Designing a minibinder against a Clostridium acetyltransferase

The target is an acetyltransferase from Clostridium. The site spans one helix, neighboring strands and adjoining loops, and mixes hydrophobic side chains with positively charged ones.

Target sequence: MIIRELQQIDIKKMQKDSKTKVFVIEQDEVTMGCIEMIYDKVSNFLEIRNLWVLEQYQRRGIARKLVKASKGYARFEKAEGITVIIEESNDNAIQFFLKEDFKVWPKNALLQQKATSVLLGFKFSDIYNS

Starting minibinder, 67 residues: QDPVLSFFLRVFNYLDDDDDRLEEFYDFFREVPDKKKVARRFSGNAGDIEEFFELFGNPDFRAKLLQ

Predicted complex (target, then binder):
Amino acid sequence: MIIRELQQIDIKKMQKDSKTKVFVIEQDEVTMGCIEMIYDKVSNFLEIRNLWVLEQYQRRGIARKLVKASKGYARFEKAEGITVIIEESNDNAIQFFLKEDFKVWPKNALLQQKATSVLLGFKFSDIYNS
Amino acid sequence: QDPVLSFFLRVFNYLDDDDDRLEEFYDFFREVPDKKKVARRFSGNAGDIEEFFELFGNPDFRAKLLQ
């Protein structure tokens, strides 16, 4: 399995913001999943906008590997951490990110968070004593 | 178009699940002043990542990159 960056021309065809970074995970020319991210220079956080793994490839550590790659990217950007907004009814996704050292954070109106969603955050300083 | 990101992903794929080596690389590479120079030197050919990690075992190589 390898993780690669999706090319900007392909991101543009998906009608995504040009600041969007997409990592795809592939094996034998099959795309098994992806993670979409935007680095917010103002907050200094990397925002996960989407994370999916095809059903037949789930529970194989693929989502974990994608998030692990996003943590590496956040370190290169010298981001303070990573955030993700998840519907509060999506217990499986919430538990997944909690296992990835994300924590539940207070709601933040500046992140355009819906009342039915949960903000999860991961900070490097919480893990590495800086 | 982002050579540093391309280099990172090649390192990530090469080290795979070796978390200790990934952390060692991250802690080192964070301190490299000219990350683009390193990325461009080692991102052009098959085998460049293997070459990087052969050299990475040498403290003199690491010191040179931190200059």
């Amino acid at each position: 399995m390898i993780i690669r960056e999706l090319q900007q021309i392909d991101i543009k065809k998906m009608q995504k913001d040009s600041k969007t970074k997409v990592f795809v995970i592939e094996q034998d020319e099959v795309t098994m999943g992806c993670i979409e991210m935007i680095y917010d220079k103002v907050s200094n956080f990397l925002e996960i906008r989407n994370l999916w793994v095809l059903e037949q490839y789930q529970r194989r550590g693929i989502a974990r590997k994608l998030v692990k790659a996003s943590k590496g990217y956040a370190r290169f950007e010298k981001a303070e951490g990573i955030t993700v907004i998840i519907e509060e009814s999506n217990d499986n996704a919430i538990q997944f990110f909690l296992k990835e050292d994300f924590k539940v954070w207070p709601k933040n109106a500046l992140l355009q968070q819906k009342a039915t969603s949960v903000l999860l955050g991961f900070k490097f300083s919480d893990i590495y004593n800086s | 178009q982002d050579p540093v990101l391309s280099f990172f992903l090649r390192v990530f794929n090469y080290l795979d699940d070796d978390d200790d080596r990934l952390e060692e690389f991250y802690d080192f590479f964070r301190e490299v002043p000219d990350k683009k120079k390193v990325a461009r030197r080692f991102s052009g050919n098959a085998g460049d990542i293997e070459e990087f990690f052969e050299l990475f075992g040498n403290p003199d190589f690491r010191a040179k990159l931190l200059q």

Every structure and binding outcome here is computed, and none is measured.

Initially, the binder's first helix lays Leu5, Phe8, Leu9 and Phe12 across a surface that includes target Ile3, Phe23, Ala69, Tyr73 and Phe76. Acidic residues in the following loop and second helix pair with target Lys65, Lys68 and Arg75. Each design below adds mutations to the best binder so far, called the parent.

1. As a result of Leu5Ala/Phe29Trp/Lys36Pro, predicted affinity increases. In the first helix, Ala5 keeps target Tyr73 and trades Glu5 and Phe23 for Lys21, while binder Phe8 gains target Phe23 and Asp2 pairs with target Lys21. The smaller side chain may let the helix settle better. Trp29 still meets target Phe76, and position 36 has no lasting contact before or after. This design becomes the parent.

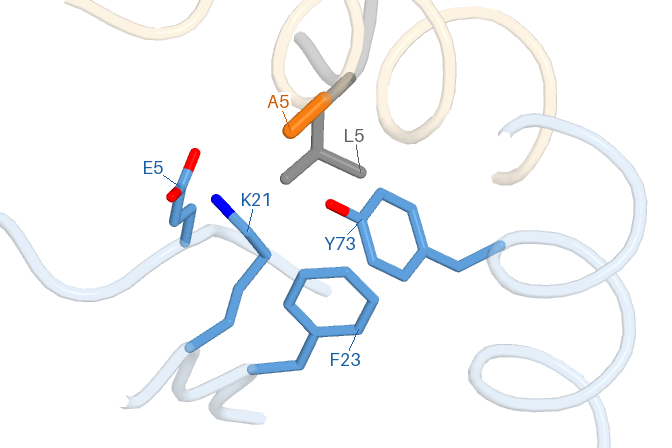
Leu5Ala with target Glu5, Lys21, Phe23 and Tyr73, showing the old side chain in gray, the new in orange and target residues in blue. Each close-up shows one of several predicted models, with close polar atoms joined by dashes; only those that persist from model to model count as bonds in the text.

2. Gln1Phe/Leu9Gln/Arg30Lys appears to impair predicted binding severely. The binder can no longer be placed reliably. In the parent, Leu9 rests on target Ile3, Arg4, Glu5 and Phe23, so polar glutamine may suit that patch poorly, although the other mutations could contribute.

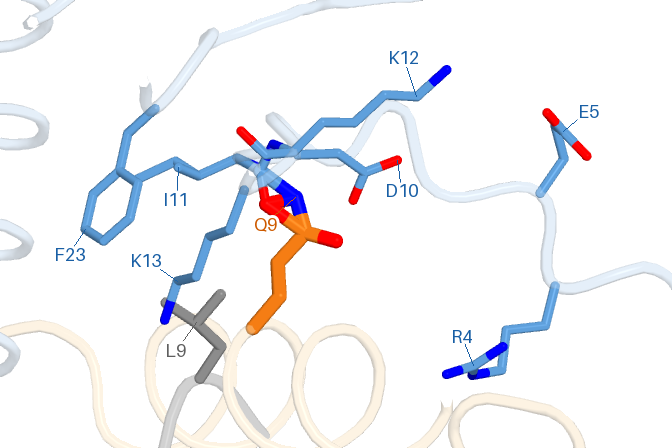
Leu9Gln with target residues including Arg4, Glu5 and Phe23.

3. If the binder is given Gln1Glu/Asn13His/Glu23Leu, it is expected to bind worse. None of the new residues holds a contact. Gln1 had little to lose, but Asn13 hydrogen-bonded to the backbone of target Ile3, and Glu23 had a salt bridge to target Arg75 and a hydrogen bond to target Tyr128. Losing these polar links plausibly explains the decline.

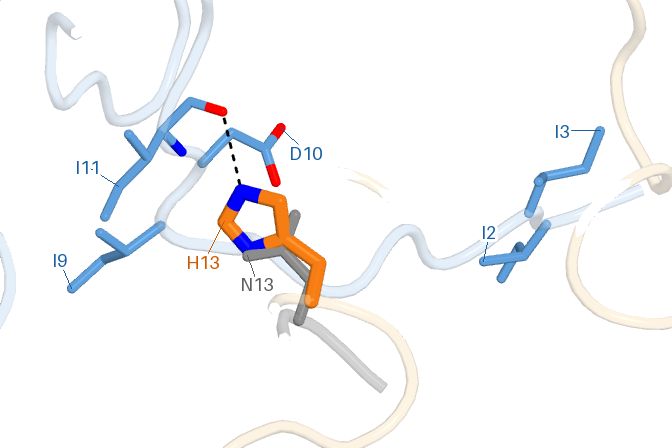
Asn13His with target residues including Ile2 and Ile3.

4. If the binder undergoes Phe8Pro/Glu23Val, the complex is predicted to form far less readily. No dependable arrangement emerges. The parent's Phe8 spans target Phe23, Ala69, Gly72, Tyr73 and Phe76. Proline removes that ring and tends to disrupt helices, while valine cannot replace the salt bridge to target Arg75.

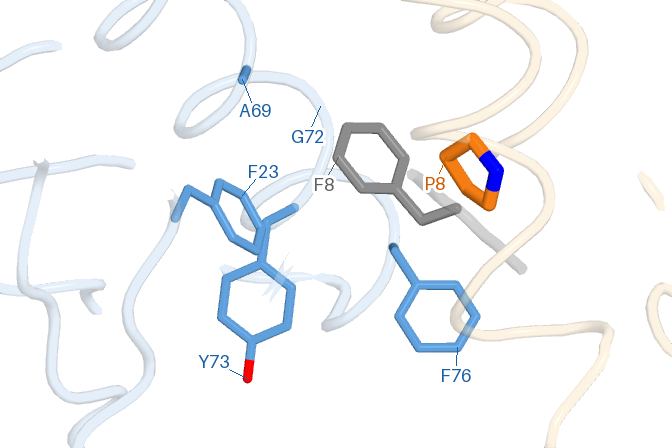
Phe8Pro with target Phe23, Ala69, Gly72, Tyr73 and Phe76.

5. With Val4Ala/Asn13His/Phe25Val in place, modelled binding is much weaker than the parent's. This time His13 preserves the asparagine's contacts, including the backbone hydrogen bond. Ala4 in the first helix and Val25 in the second, however, only graze target Phe76, which suggests that thinner packing around this ring is costly.

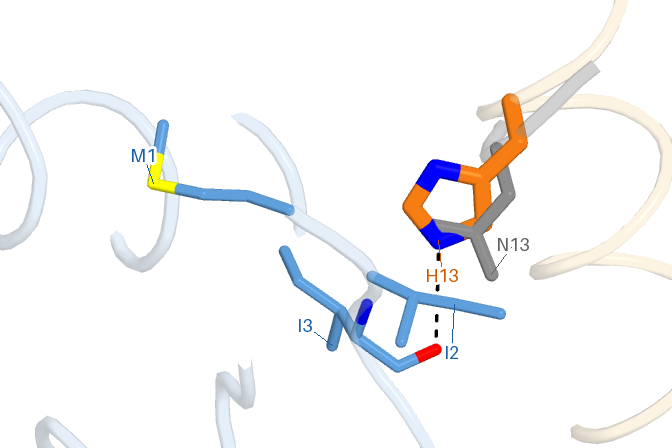
Asn13His with target Met1, Ile2 and Ile3.

6. Phe12Thr/Glu23Asp makes predicted binding much weaker. The binder's position becomes uncertain. In the parent's first helix, Phe12 covers target Ile3, Lys65, Lys68 and Ala69, a surface that small, polar threonine probably cannot fill. The share owed to the shorter acid at 23 cannot be separated.

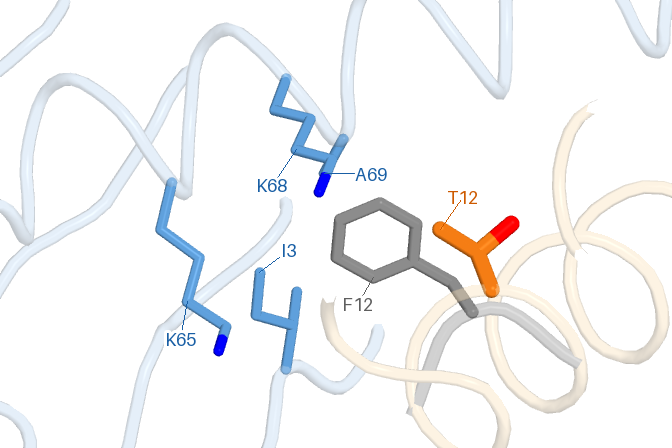
Phe12Thr, laid onto the parent's pose, with target Ile3, Lys65, Lys68 and Ala69.

7. As a result of Ala5His/Leu9Val, computed affinity decreases. His5 keeps target Tyr73 and adds a hydrogen bond to target Glu77, but the shorter Val9 only brushes target Ile3 and Phe23. Binder Asp2 and Phe7 also lose target Lys21 and Phe76, respectively. The new bond apparently cannot repay these losses.

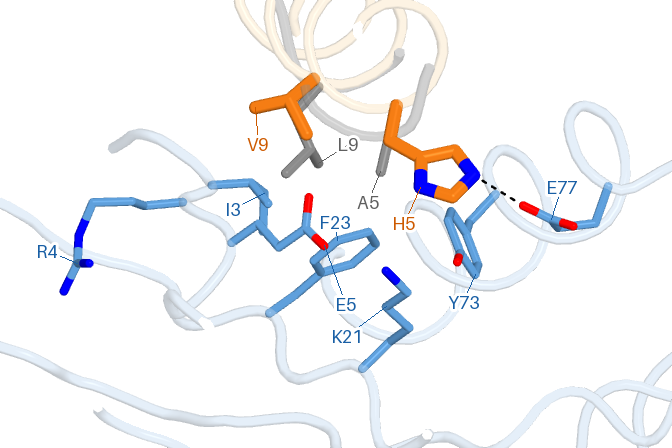
Ala5His/Leu9Val with target residues including Ile3, Phe23, Tyr73 and Glu77.

8. Phe8Met/Lys35Gln appears to impair modelled binding greatly. In the third helix, Gln35 removes a positive charge near target Lys78, which ought to help. Yet Met8 retains only target Phe76 from the ring's broad footprint, and binder Arg30 loses its backbone hydrogen bond to target Lys78. Hydrophobicity alone seems insufficient at position 8.

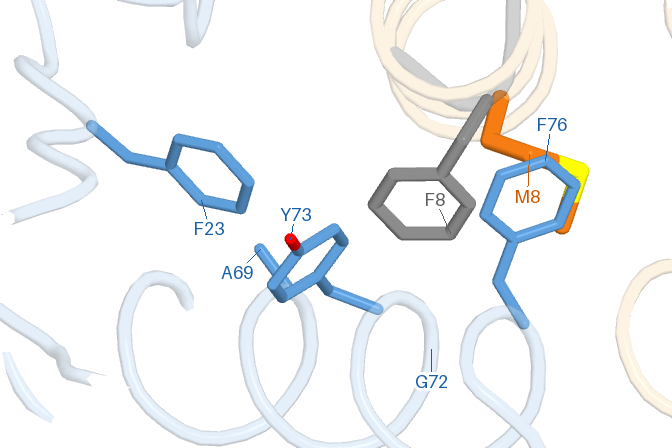
Phe8Met with target Phe23, Ala69, Gly72, Tyr73 and Phe76.

9. Given Ser6Asp/Arg30Leu, the binder is predicted to bind better. In the second helix, Leu30 lies against target Lys78, replacing a backbone hydrogen bond. Leucine may suit the lysine's hydrocarbon stem while removing positive charge from a basic neighborhood. Position 6 scarcely meets target Glu5 either way. Both mutations pass into the new parent.

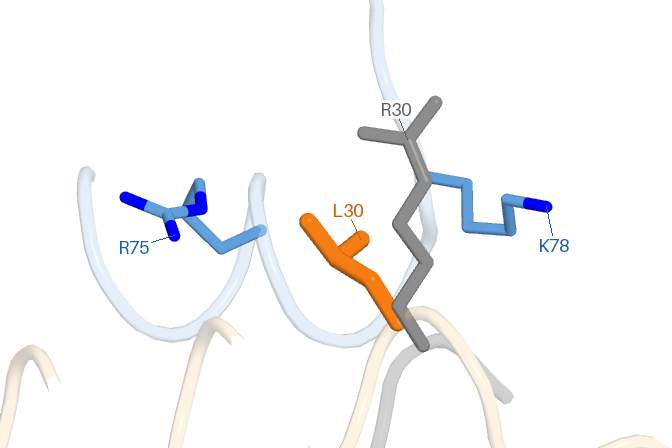
Arg30Leu with target Arg75 and Lys78.

10. If the binder undergoes Glu23Asp/Pro33Arg, the complex is expected to form much less readily. Asp23 loses the salt bridge to target Arg75 and nearly all contact with target Tyr128. Loop residue Arg33 hydrogen-bonds to the backbone of target Phe76 but brings its charge near target Lys78. Binder Asp34 gains a salt bridge to that lysine while Asp17 loses one to target Lys65, perhaps reflecting an unfavorable shift.

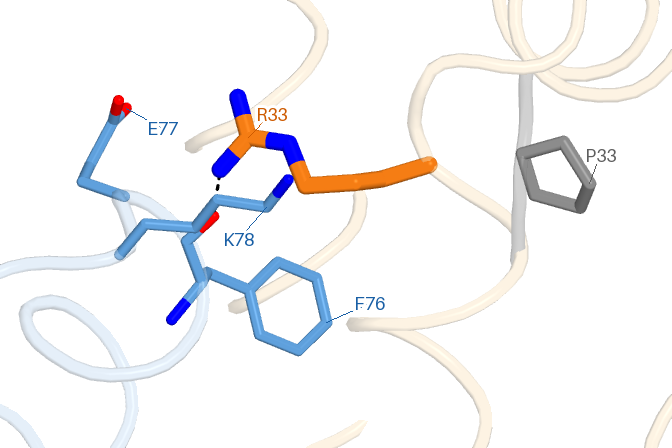
Pro33Arg, with the parent laid onto the new pose, beside target Phe76, Glu77 and Lys78.

11. With Leu9Phe/Asp27Ser in place, predicted binding is far weaker than the parent's. Phe9 reaches the same residues as leucine, but binder Asp2 and Ala5 lose their hold on the target's Lys21 and Tyr73 region, possibly because the bulkier ring displaces the helix. In the second helix, Ser27 also gives up a salt bridge to target Arg75.

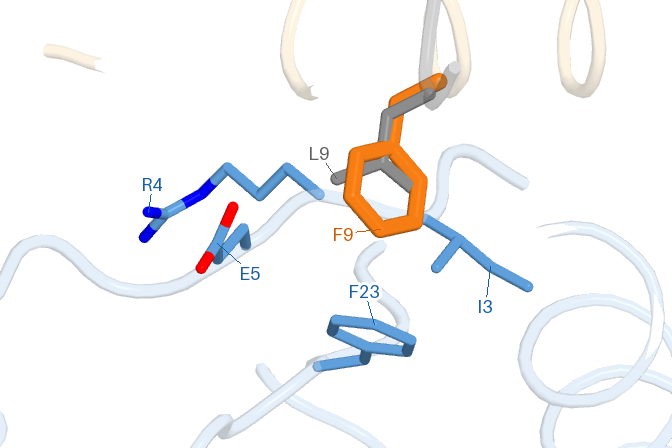
Leu9Phe with target Ile3, Arg4, Glu5 and Phe23.

12. Val4Leu/Glu23Asp makes computed binding stronger. Where Val4 only skimmed target Phe76, the longer Leu4 sits against it. Asp23 loses target Tyr128 but here keeps the salt bridge to target Arg75, so the shorter acid is tolerable in this setting. Added hydrophobic packing is the likelier benefit, though binder Tyr26 leaves target Phe76. This design becomes the parent.

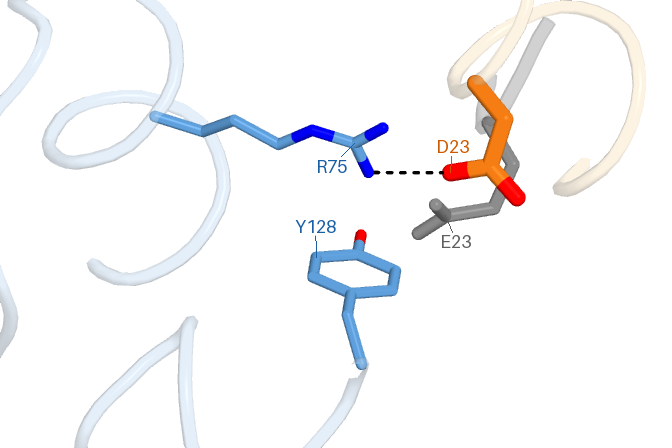
Glu23Asp with target Arg75 and Tyr128.

13. As a result of Ala5Val/Asp23Asn, predicted affinity falls. Neutral Asn23 offers target Arg75 a hydrogen bond in place of a salt bridge. Val5 adds target Glu5 and Phe23, but binder Asp2 loses target Lys21 and Phe8 loses target Ala69. Bulk at position 5 may come at its neighbors' expense.

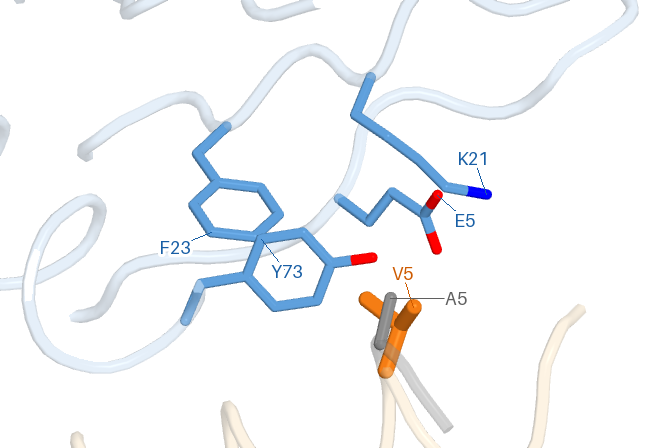
Ala5Val with target Glu5, Lys21, Phe23 and Tyr73.

14. Leu22Trp/Asp23Tyr/Leu30Gln appears to damage predicted binding badly. With no trustworthy complex, the only clues come from the parent. These second-helix mutations remove an acid facing target Arg75, put a polar group beside target Lys78 and enlarge a residue that hardly reached target Lys68. Any could contribute.

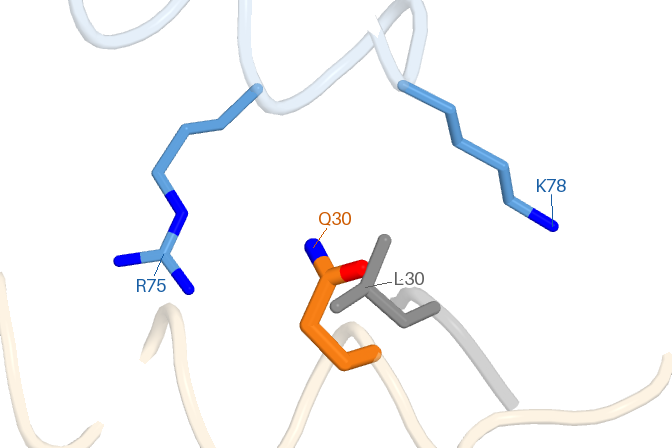
Leu30Gln with target Arg75 and Lys78.

15. If the binder is given Phe8Leu/Asp19Trp, it is expected to bind far worse. Its placement is unresolved. Leucine lacks the flat ring that probably fits over target Gly72, and tryptophan cannot reproduce the salt bridge from second-helix Asp19 to target Lys68.

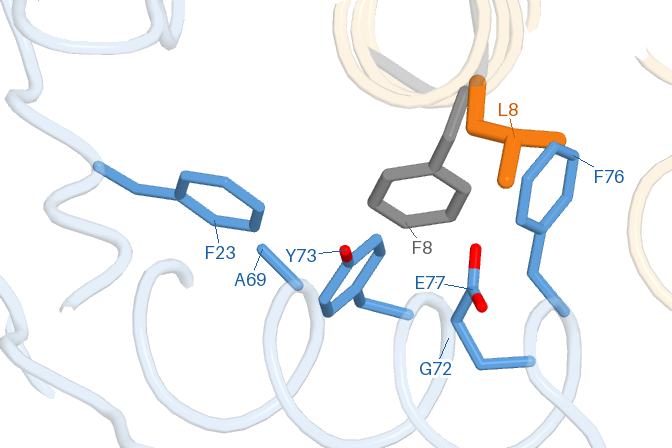
Phe8Leu, laid onto the parent's pose, with target residues including Phe23, Gly72, Tyr73 and Phe76.

16. After Leu4Ala/Leu9Gln, the complex is predicted to form far less readily. No convincing binding mode remains. The parent's leucines engage target Phe76 and the patch around target Phe23, so shrinking one and making the other polar likely loosens the first helix at both places.

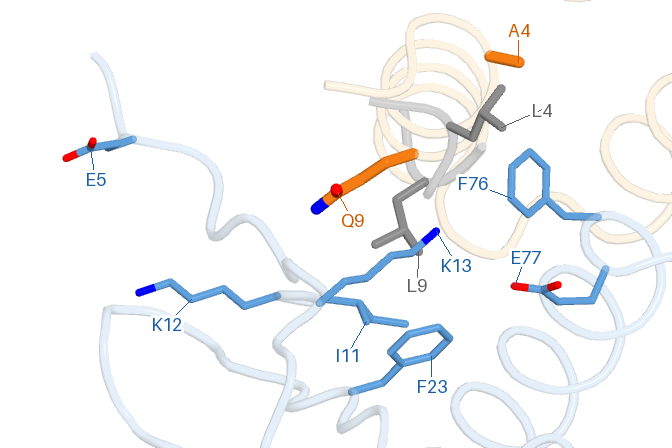
Leu4Ala/Leu9Gln with target residues including Glu5, Phe23 and Phe76.

17. With Phe8Ile/Asn13Leu in place, modelled binding is much weaker than the parent's. The structure is too uncertain to assign contacts. Branched isoleucine is probably a poor substitute for the ring, and leucine's side chain cannot hydrogen-bond to the backbone of target Ile3.

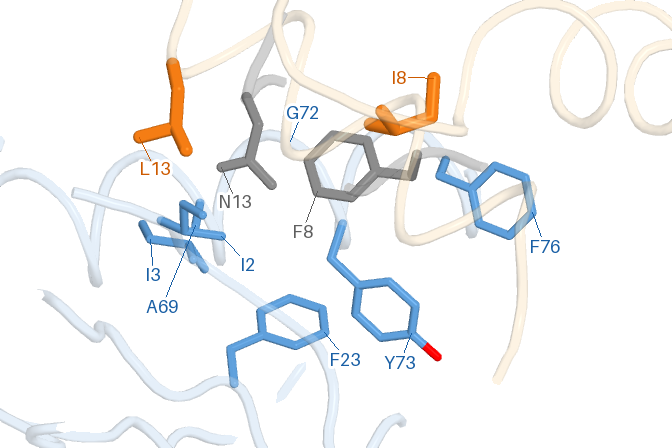
Phe8Ile/Asn13Leu with target residues including Ile2, Ile3, Phe23 and Phe76.

18. Phe7Tyr/Phe25Leu makes predicted binding much weaker. Tyr7 stays on target Phe76, but Leu25 loses contact with it, and binder Asp17 no longer pairs with target Lys65. Together with design 5, this suggests that position 25 needs a large ring, though an effect of the tyrosine hydroxyl is not excluded.

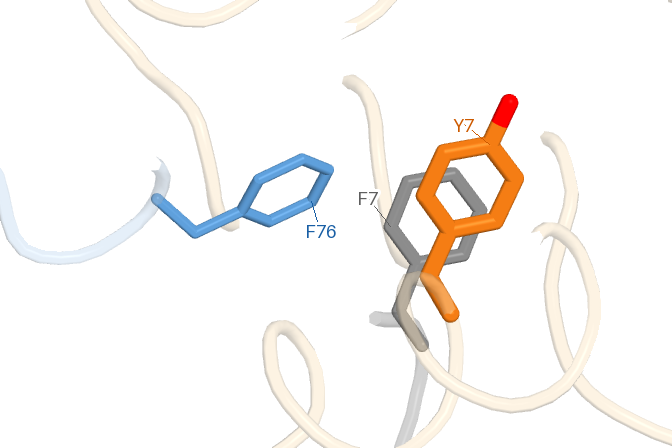
Phe7Tyr with target Phe76.

19. As a result of Phe7Pro/Leu30Lys, computed affinity decreases. Pro7 still meets target Phe76, but binder Asp2, Leu4 and Ala5 lose target Lys21, Phe76 and Tyr73, respectively, as if proline distorts the start of the helix. Lys30 makes only glancing contact with the like-charged target Lys78.

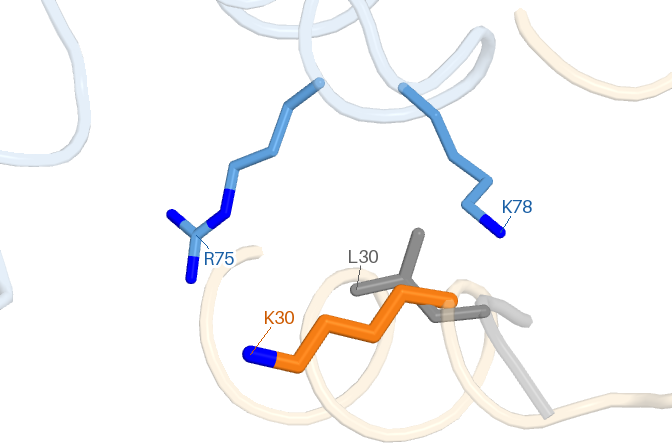
Leu30Lys with target Arg75 and Lys78.

The best binder overall is design 12, which carries Val4Leu/Leu5Ala/Ser6Asp/Glu23Asp/Phe29Trp/Arg30Leu/Lys36Pro. It is predicted to bind far better than the starting design, and its interface is modelled with confidence.

Final sequence: QDPLADFFLRVFNYLDDDDDRLDEFYDFWLEVPDKPKVARRFSGNAGDIEEFFELFGNPDFRAKLLQ

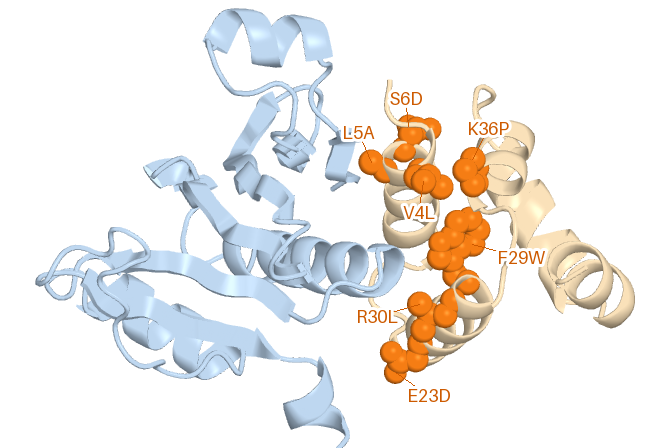
The final complex, with the target in pale blue, the binder in pale orange and side chains that differ from the start as orange spheres.

Because the mutations always come in groups, preferences at individual positions remain inferences. The predictions favor a hydrophobic face on the binder's first helix: Phe8 over target Gly72 and its aromatic neighbors, Leu9 against target Ile3 and Phe23, and Phe12 beside target Lys68 and Ala69. They also favor surrounding target Phe76 with large nonpolar residues, here Leu4, Phe7, Phe25 and Trp29, with a small alanine at binder position 5 and Leu30 against target Lys78.

Around that core, the favored binder uses Asn13 to hydrogen-bond to the backbone of target Ile3, and meets positive charges with acids: Asp2 for target Lys21, Asp16, Asp17 and Asp19 for target Lys65 and Lys68, and Asp23 and Asp27 for target Arg75. The predictions argue against removing the binder's rings at 8, 12 or 25, changing the size or polarity of Leu9, shrinking position 4, neutralizing the acids at 19, 23 or 27, placing positive charge at 30, or putting proline within the first helix.